# Substitutions in a minibinder against an Enterococcus flavodoxin domain

The target is a flavodoxin domain-containing protein from Enterococcus.

Target sequence: MKKVAVVYSSKSGTTKICAEYIAAQIVGSQLINLNEVIPDISAYDAVLIGSGIRMAKMYKPVKKFLAKNSQLLNSKKMILFLSNFYPETIDKTIEKNIPENLADQLDVVECGGVAPFTKVTDYAWLKSEEIDASLAEHGLI

Starting binder: SEEALQATIAEELAKFKKAEEEGEEAVDEFVDELDEEFGEEEDNEDVIIIFDVLDIYYGAYMARLKSR

Co-folded model of the target and the binder:
Amino acid sequence: MKKVAVVYSSKSGTTKICAEYIAAQIVGSQLINLNEVIPDISAYDAVLIGSGIRMAKMYKPVKKFLAKNSQLLNSKKMILFLSNFYPETIDKTIEKNIPENLADQLDVVECGGVAPFTKVTDYAWLKSEEIDASLAEHGLI
Amino acid sequence: SEEALQATIAEELAKFKKAEEEGEEAVDEFVDELDEEFGEEEDNEDVIIIFDVLDIYYGAYMARLKSR
Repeated sequence: MKKVAVVYSSKSGTTKICAEYIAAQIVGSQLINLNEVIPDISAYDAVLIGSGIRMAKMYKPVKKFLAKNSQLLNSKKMILFLSNFYPETIDKTIEKNIPENLADQLDVVECGGVAPFTKVTDYAWLKSEEIDASLAEHGLI
Repeated sequence: SEEALQATIAEELAKFKKAEEEGEEAVDEFVDELDEEFGEEEDNEDVIIIFDVLDIYYGAYMARLKSR
């Protein structure tokens, strides 16, 4: 069984919900909040990395994690999962936030999200079926 | 203050709309400048509001751009 880390940073709570869902689907995975710790990822075979997006900007803890680990991530299975309301901003987000050496190898999962100024009160926005399909395609479930 | 926040939002939104008229490169530069000015304080309540307001307009802009 491959060792899997699910790392994330969340502001409004939607990215946390996405990360918790993904970790629950991948039995034995480690869920890591980047707001609390920057992990040593050397022992993981796959690293799923989660952020929300505003103005094509990913959250700083995630950008710092990517910058610190860009070389090591180049040799691992890497999946970016994004909590986003505006799917049209994803390509620009990758361009502006992802280290160039990782961008060509990056797979992206769109988890859904809520509009700005909207409280998170349910899970209707979560694209669970699309998430599951992507995880299965990558052999993680 | 609330007045200062509203003035900042109005100012940044005017810059965004001007950049939108000038083209994709100008919008890209606006986004970089916004991040340089406010991005280090991304947890600040006022900065969160500024980014949320501008993200509504940016999302709409990107939707129009991609529909072409």

Every structure and binding outcome here is computed, and none is measured.

## E42D

If the binder takes on E42D, its engagement with the target will likely be enhanced. The shorter loop residue keeps the salt bridges to target K11 and K57 and the hydrogen bond to the K60 backbone. Its packing moves from target K11, Y59 and K60 to K57, and binder D43 loses its bridge to K11. Aspartate may hold the same charge in place with less flexibility. This mutant becomes the running best.

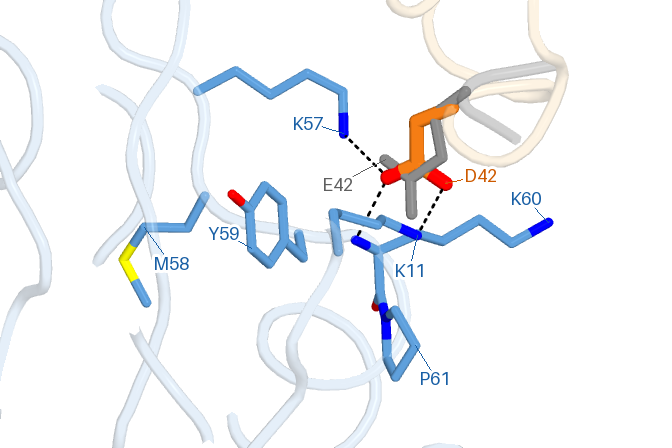
E42D near target K11, K57 and K60, with the old side chain gray, the new one orange and target residues blue. Dashes in these pictures mark polar contacts in a single prediction; the discussion ignores those that don't recur across predictions.

## D52A + L54M

After D52A + L54M, the binder is predicted to hold the target more loosely than the running best does. In helix 3, D52 pairs with target R54 and lies against P116 and F117, whereas alanine reaches only F117. Methionine at 54 meets target M55 just as leucine does. The lost charge pair is a plausible cause, though the substitutions are not separated. Neither is kept.

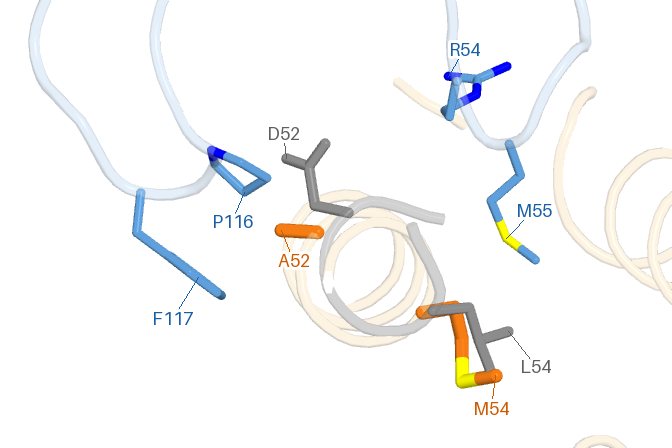
D52A + L54M beside target R54, M55, P116 and F117.

## G59N

After G59N, the binder is expected to show a large loss in affinity relative to the running best. G59 in helix 3 only grazes target Y86 and T89. Asparagine rests against Y86, but in helix 2, F30 loses target M55 while V31 and D32 pick up K57. A side chain here may act as a wedge that unsettles the fit elsewhere. Glycine stays.

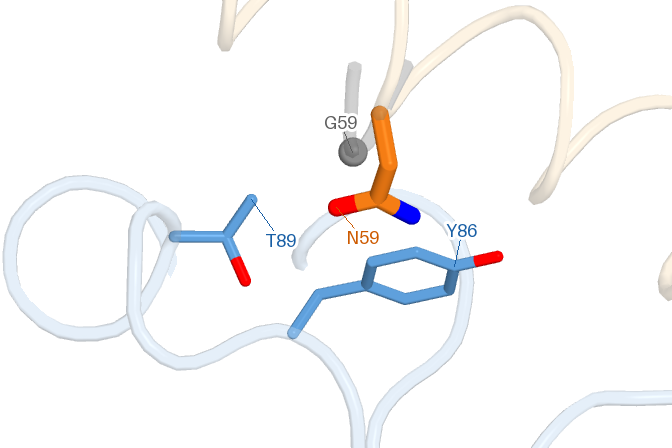
G59N beside target Y86 and T89.

## D42E + G59A

The D42E + G59A mutant is dropped, with weaker predicted binding. The restored glutamate pairs with target K11 but lacks aspartate's links to K57 and the K60 backbone. Alanine contacts target Y86, and helix 2 rearranges much as it does with G59N. Even a methyl group may crowd position 59, but undoing the earlier gain at 42 could also explain the loss.

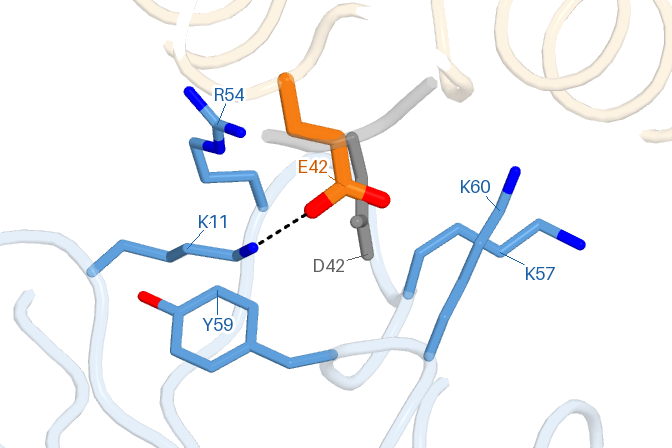
D42E among target K11, K57 and K60.

## D28S

D28S, compared with the running best, produces tighter predicted binding. In helix 2, D28 forms a salt bridge with target K92 but also sits close to the like charge of E95. Serine gives up both and hydrogen-bonds to target K96, using its backbone as well. On this patch of mixed charge, a small neutral residue seems to be worth more than a salt bridge that comes with repulsion. D28S joins the running best.

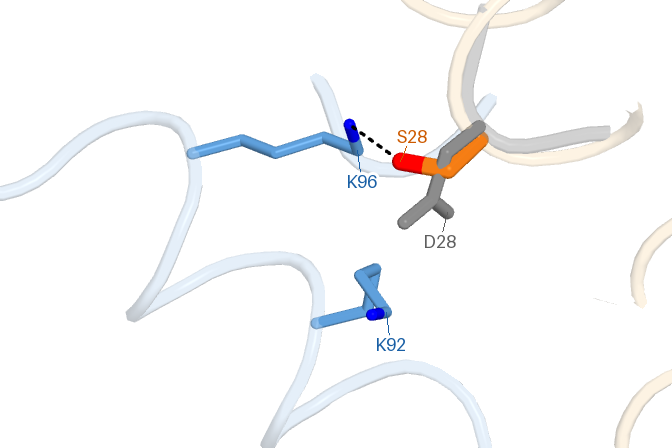
D28S beside target K92 and K96.

## D55E + A60P

If the binder takes on D55E + A60P, its engagement with the target will likely improve. Both positions lie in helix 3. Glutamate keeps aspartate's hydrogen bond to the target M55 backbone and its contacts with R54 and Y86, and trades packing on M55 for P116. Proline settles against target Y86, where alanine has no lasting contact.

Longer reach and a ring set against an aromatic side chain could each help, so the credit stays with the pair. Both are carried forward, although binder D35 loses a salt bridge to target K57.

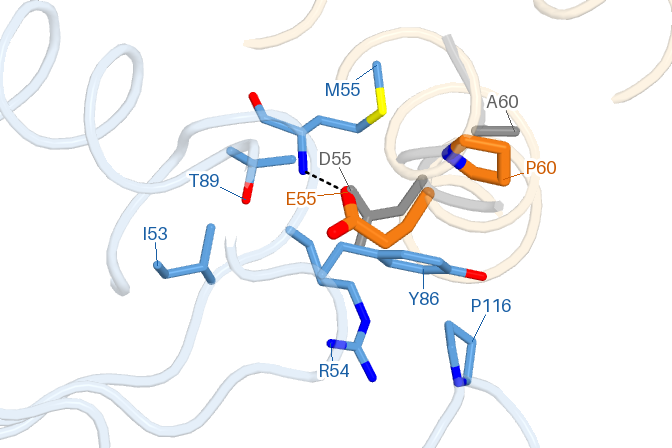
D55E + A60P near target R54, M55, Y86 and P116.

## I56Y + Y58I

After I56Y + Y58I, the binder is predicted to hold the target far more loosely than the running best does. In helix 3, I56 lies against target P116 and F117, and Y58 covers M55, A56 and T89. The mutant has no reliable modelled pose, so its contacts cannot be read. Tyrosine may be too large for one site, or isoleucine too small for the other. Both substitutions are discarded.

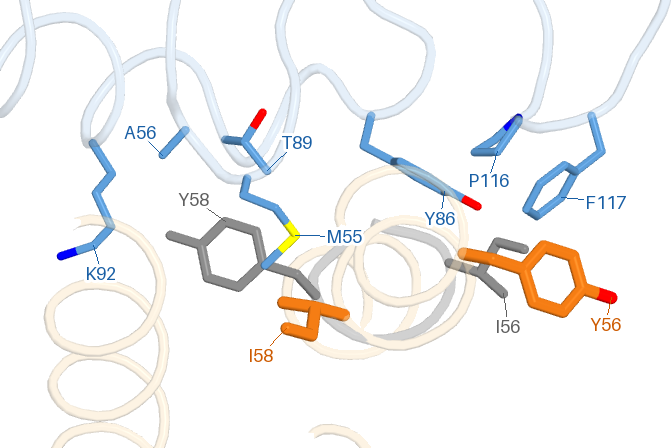
I56Y + Y58I with target M55, A56, T89, P116 and F117.

## D35Y + P60E

After D35Y + P60E, the binder is expected to show a large loss in affinity. Tyrosine in helix 2 still contacts target K57 and gains a hydrogen bond to the R54 backbone, but forfeits aspartate's salt bridge to K63. Glutamate at 60 scarcely reaches target Y86, which proline sits against. Binder F30 and V31 also lose target M55 and K96, respectively. Either substitution could drive the decline, and neither is kept.

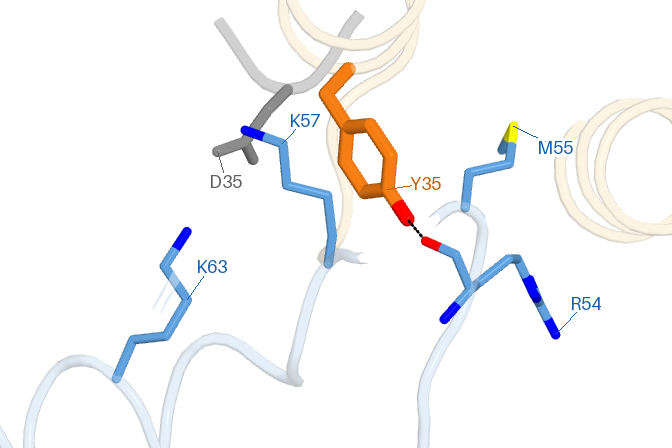
D35Y near target R54, M55, K57 and K63.

## D35G + F51V

The D35G + F51V mutant is set aside, as it is predicted to bind worse. Glycine loses the salt bridge to target K63 and most of the contact with K57. In helix 3, valine retains phenylalanine's contacts with target R54 and M55 but falls short of K57. Binder D42 also loses its bridge to K57, so that lysine is left with less support from several sides. The cost of each substitution alone is unknown.

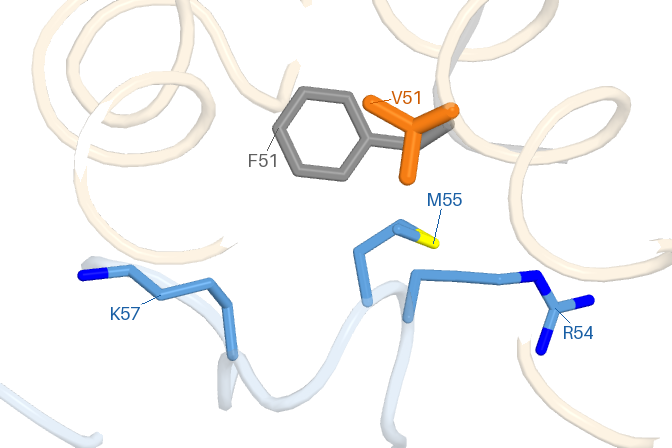
F51V beside target R54, M55 and K57.

## D42M

D42M, compared with the running best, produces looser predicted binding. Methionine lies against target K57 but cannot reproduce aspartate's salt bridges to K11 and K57 or its hydrogen bond to the K60 backbone. Binder D35 and D43 pick up bridges to K57 and K11, apparently without making up the difference. This lysine-rich site seems to favor a short acid, and D42 stays.

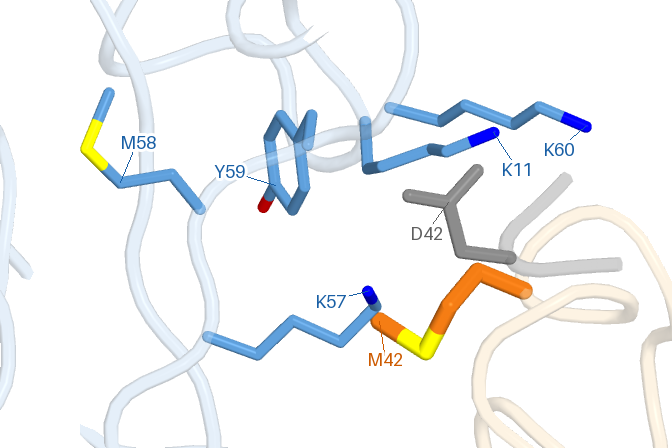
D42M among target K11, K57 and K60.

## L54F

If the binder takes on L54F, its engagement with the target will likely be impaired. Leucine and phenylalanine both contact target M55, so the ring finds no new partner. Meanwhile, binder S28 loses its hydrogen bonds to target K96. The extra bulk in helix 3 may nudge helix 2, though the local contacts do not explain the loss. Leucine is retained.

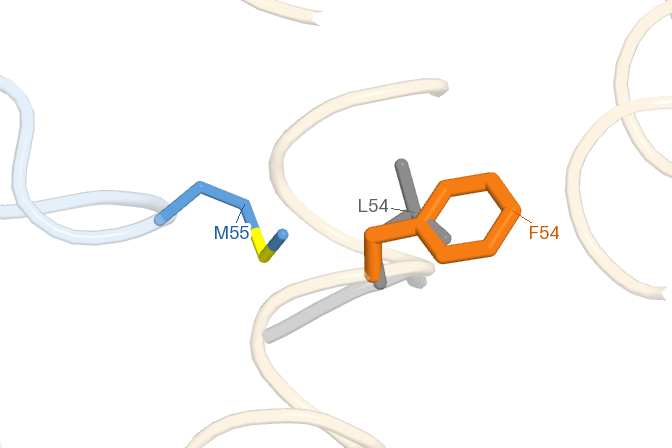
L54F beside target M55.

## P60G

After P60G, the binder is predicted to hold the target far more loosely than the running best does. Glycine gives up proline's contact with target Y86. Farther away, binder F30 loses target M55, and D35 loses its salt bridge to K63. As a lone substitution, this shows that position 60 matters in the model, perhaps through both packing and backbone stiffness. Proline stays.

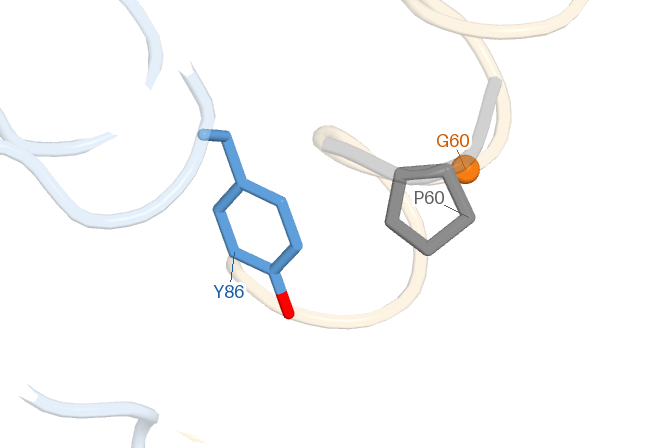
P60G beside target Y86.

## G39W + G59I

After G39W + G59I, the binder is expected to show a large loss in affinity. Loop residue G39 only brushes target K57 and K60, while tryptophan reaches K11 and P61. Isoleucine at 59 presses on target Y86 and E88, in place of glycine's faint contact with Y86 and T89.

The binder shifts on the target, with F30 losing M55 and V31 losing K96. This fits the suspected crowding at 59, although the tryptophan may contribute. Neither substitution is kept.

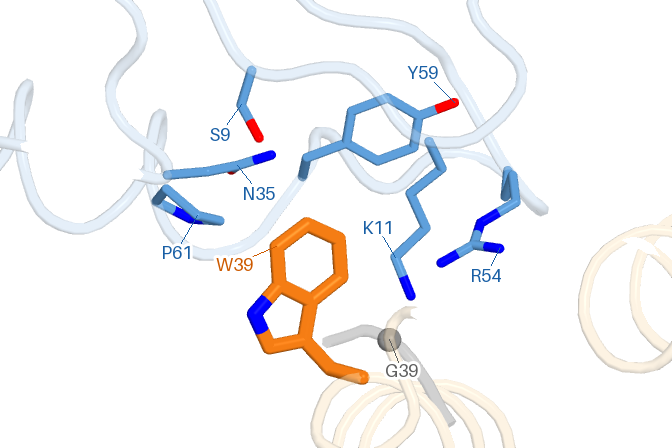
G39W near target K11, Y59 and P61, with the old binder laid onto the new pose.

## E40Q + A63H

The E40Q + A63H mutant brings no predicted gain or loss. Loop residue 40 hydrogen-bonds to target K60 through its backbone, which glutamine does as readily as glutamate. In helix 3, histidine keeps alanine's contact with target E88 and adds a hydrogen bond to it, perhaps of little value if water competes for it. The running best is unchanged.

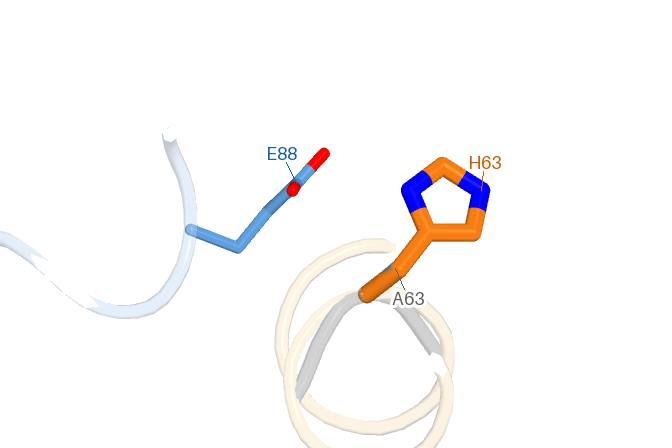
A63H beside target E88.

## G39S

G39S, compared with the running best, produces looser predicted binding. Like glycine, serine makes only glancing contact with target K57 and K60. However, neighboring E40 loses its backbone hydrogen bond to K60, and binder S28 switches from target K96 to K92. The loop may need a backbone shape that glycine adopts most easily, and G39 stays.

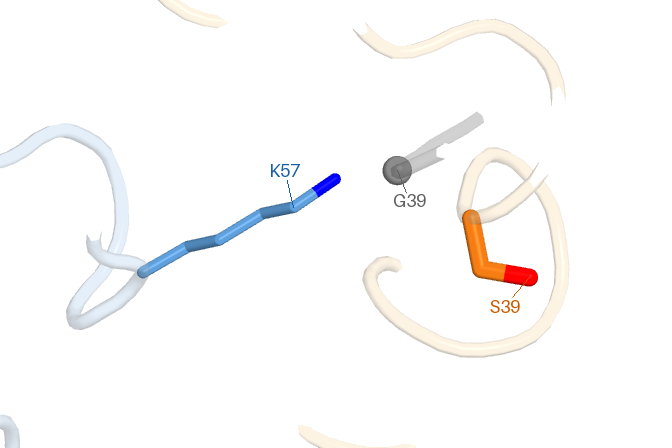
G39S beside target K57.

## D43K

If the binder takes on D43K, its engagement with the target will likely be weakened. Loop residue D43 is only just within reach of target K11, and lysine makes no persistent contact. So small a change in contacts explains little, but a positive charge facing a lysine-rich surface may be repelled at a distance. Aspartate is retained.

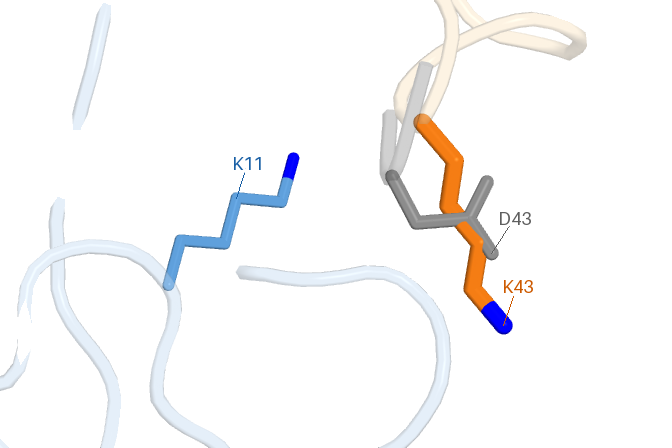
D43K near target K11.

## D52I

After D52I, the binder is predicted to hold the target more loosely than the running best does. Isoleucine contacts target R54, P116 and F117 but cannot form aspartate's salt bridge with R54. Binder I49 also loses F117, and E55 loses P116. Together with the earlier mutant containing D52A, this suggests that nonpolar packing does not replace the charge here. D52 stays.

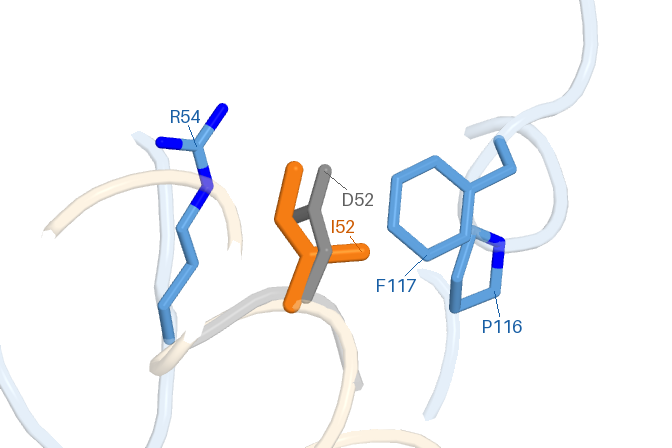
D52I beside target R54, P116 and F117.

## The resulting design

The best design overall is E42D + D28S + D55E + A60P. It has a confidently modelled interface and is predicted to bind far better than the starting binder.

Final binder: SEEALQATIAEELAKFKKAEEEGEEAVSEFVDELDEEFGEEDDNEDVIIIFDVLEIYYGPYMARLKSR

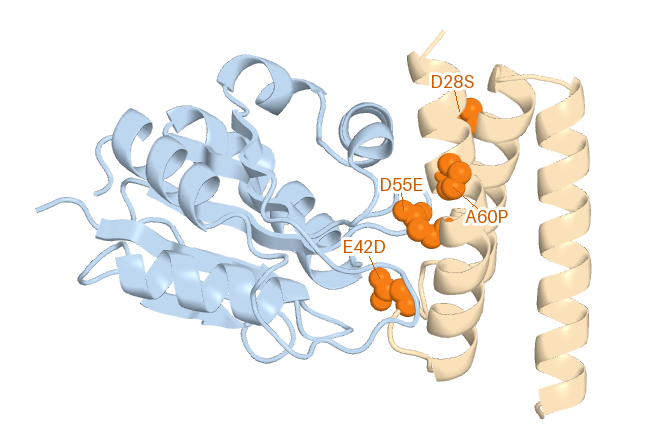
The final complex, with the target pale blue, the binder pale orange and the side chains that differ from the start as orange spheres.

## What this target wants from a binder

The predictions favor nonpolar packing around target M55, supplied by binder F30, V31, L34, F51, L54 and Y58, and against the target's P116 and F117 patch, supplied by I49, V53 and I56. Target Y86 is met by binder P60 and by E55, which also bonds to the M55 backbone. Support for E55, F51, I56, Y58 and D35 comes only from their contacts and from paired substitutions.

Around that packing, the predictions favor short acids facing the target's basic residues: binder D42 for K11 and K57, D52 for R54, and D35 for K63, with D43 nearby. Binder position 28, close to target E95, does better with neutral serine. Positions 40 and 63 appear tolerant, at least of glutamine and histidine together.

The modelled results argue against replacing the glycines at binder positions 39 and 59 or the proline at 60, putting an aromatic ring at 54 or a positive charge at 43, and exchanging the acids at 42 and 52 for hydrophobic side chains.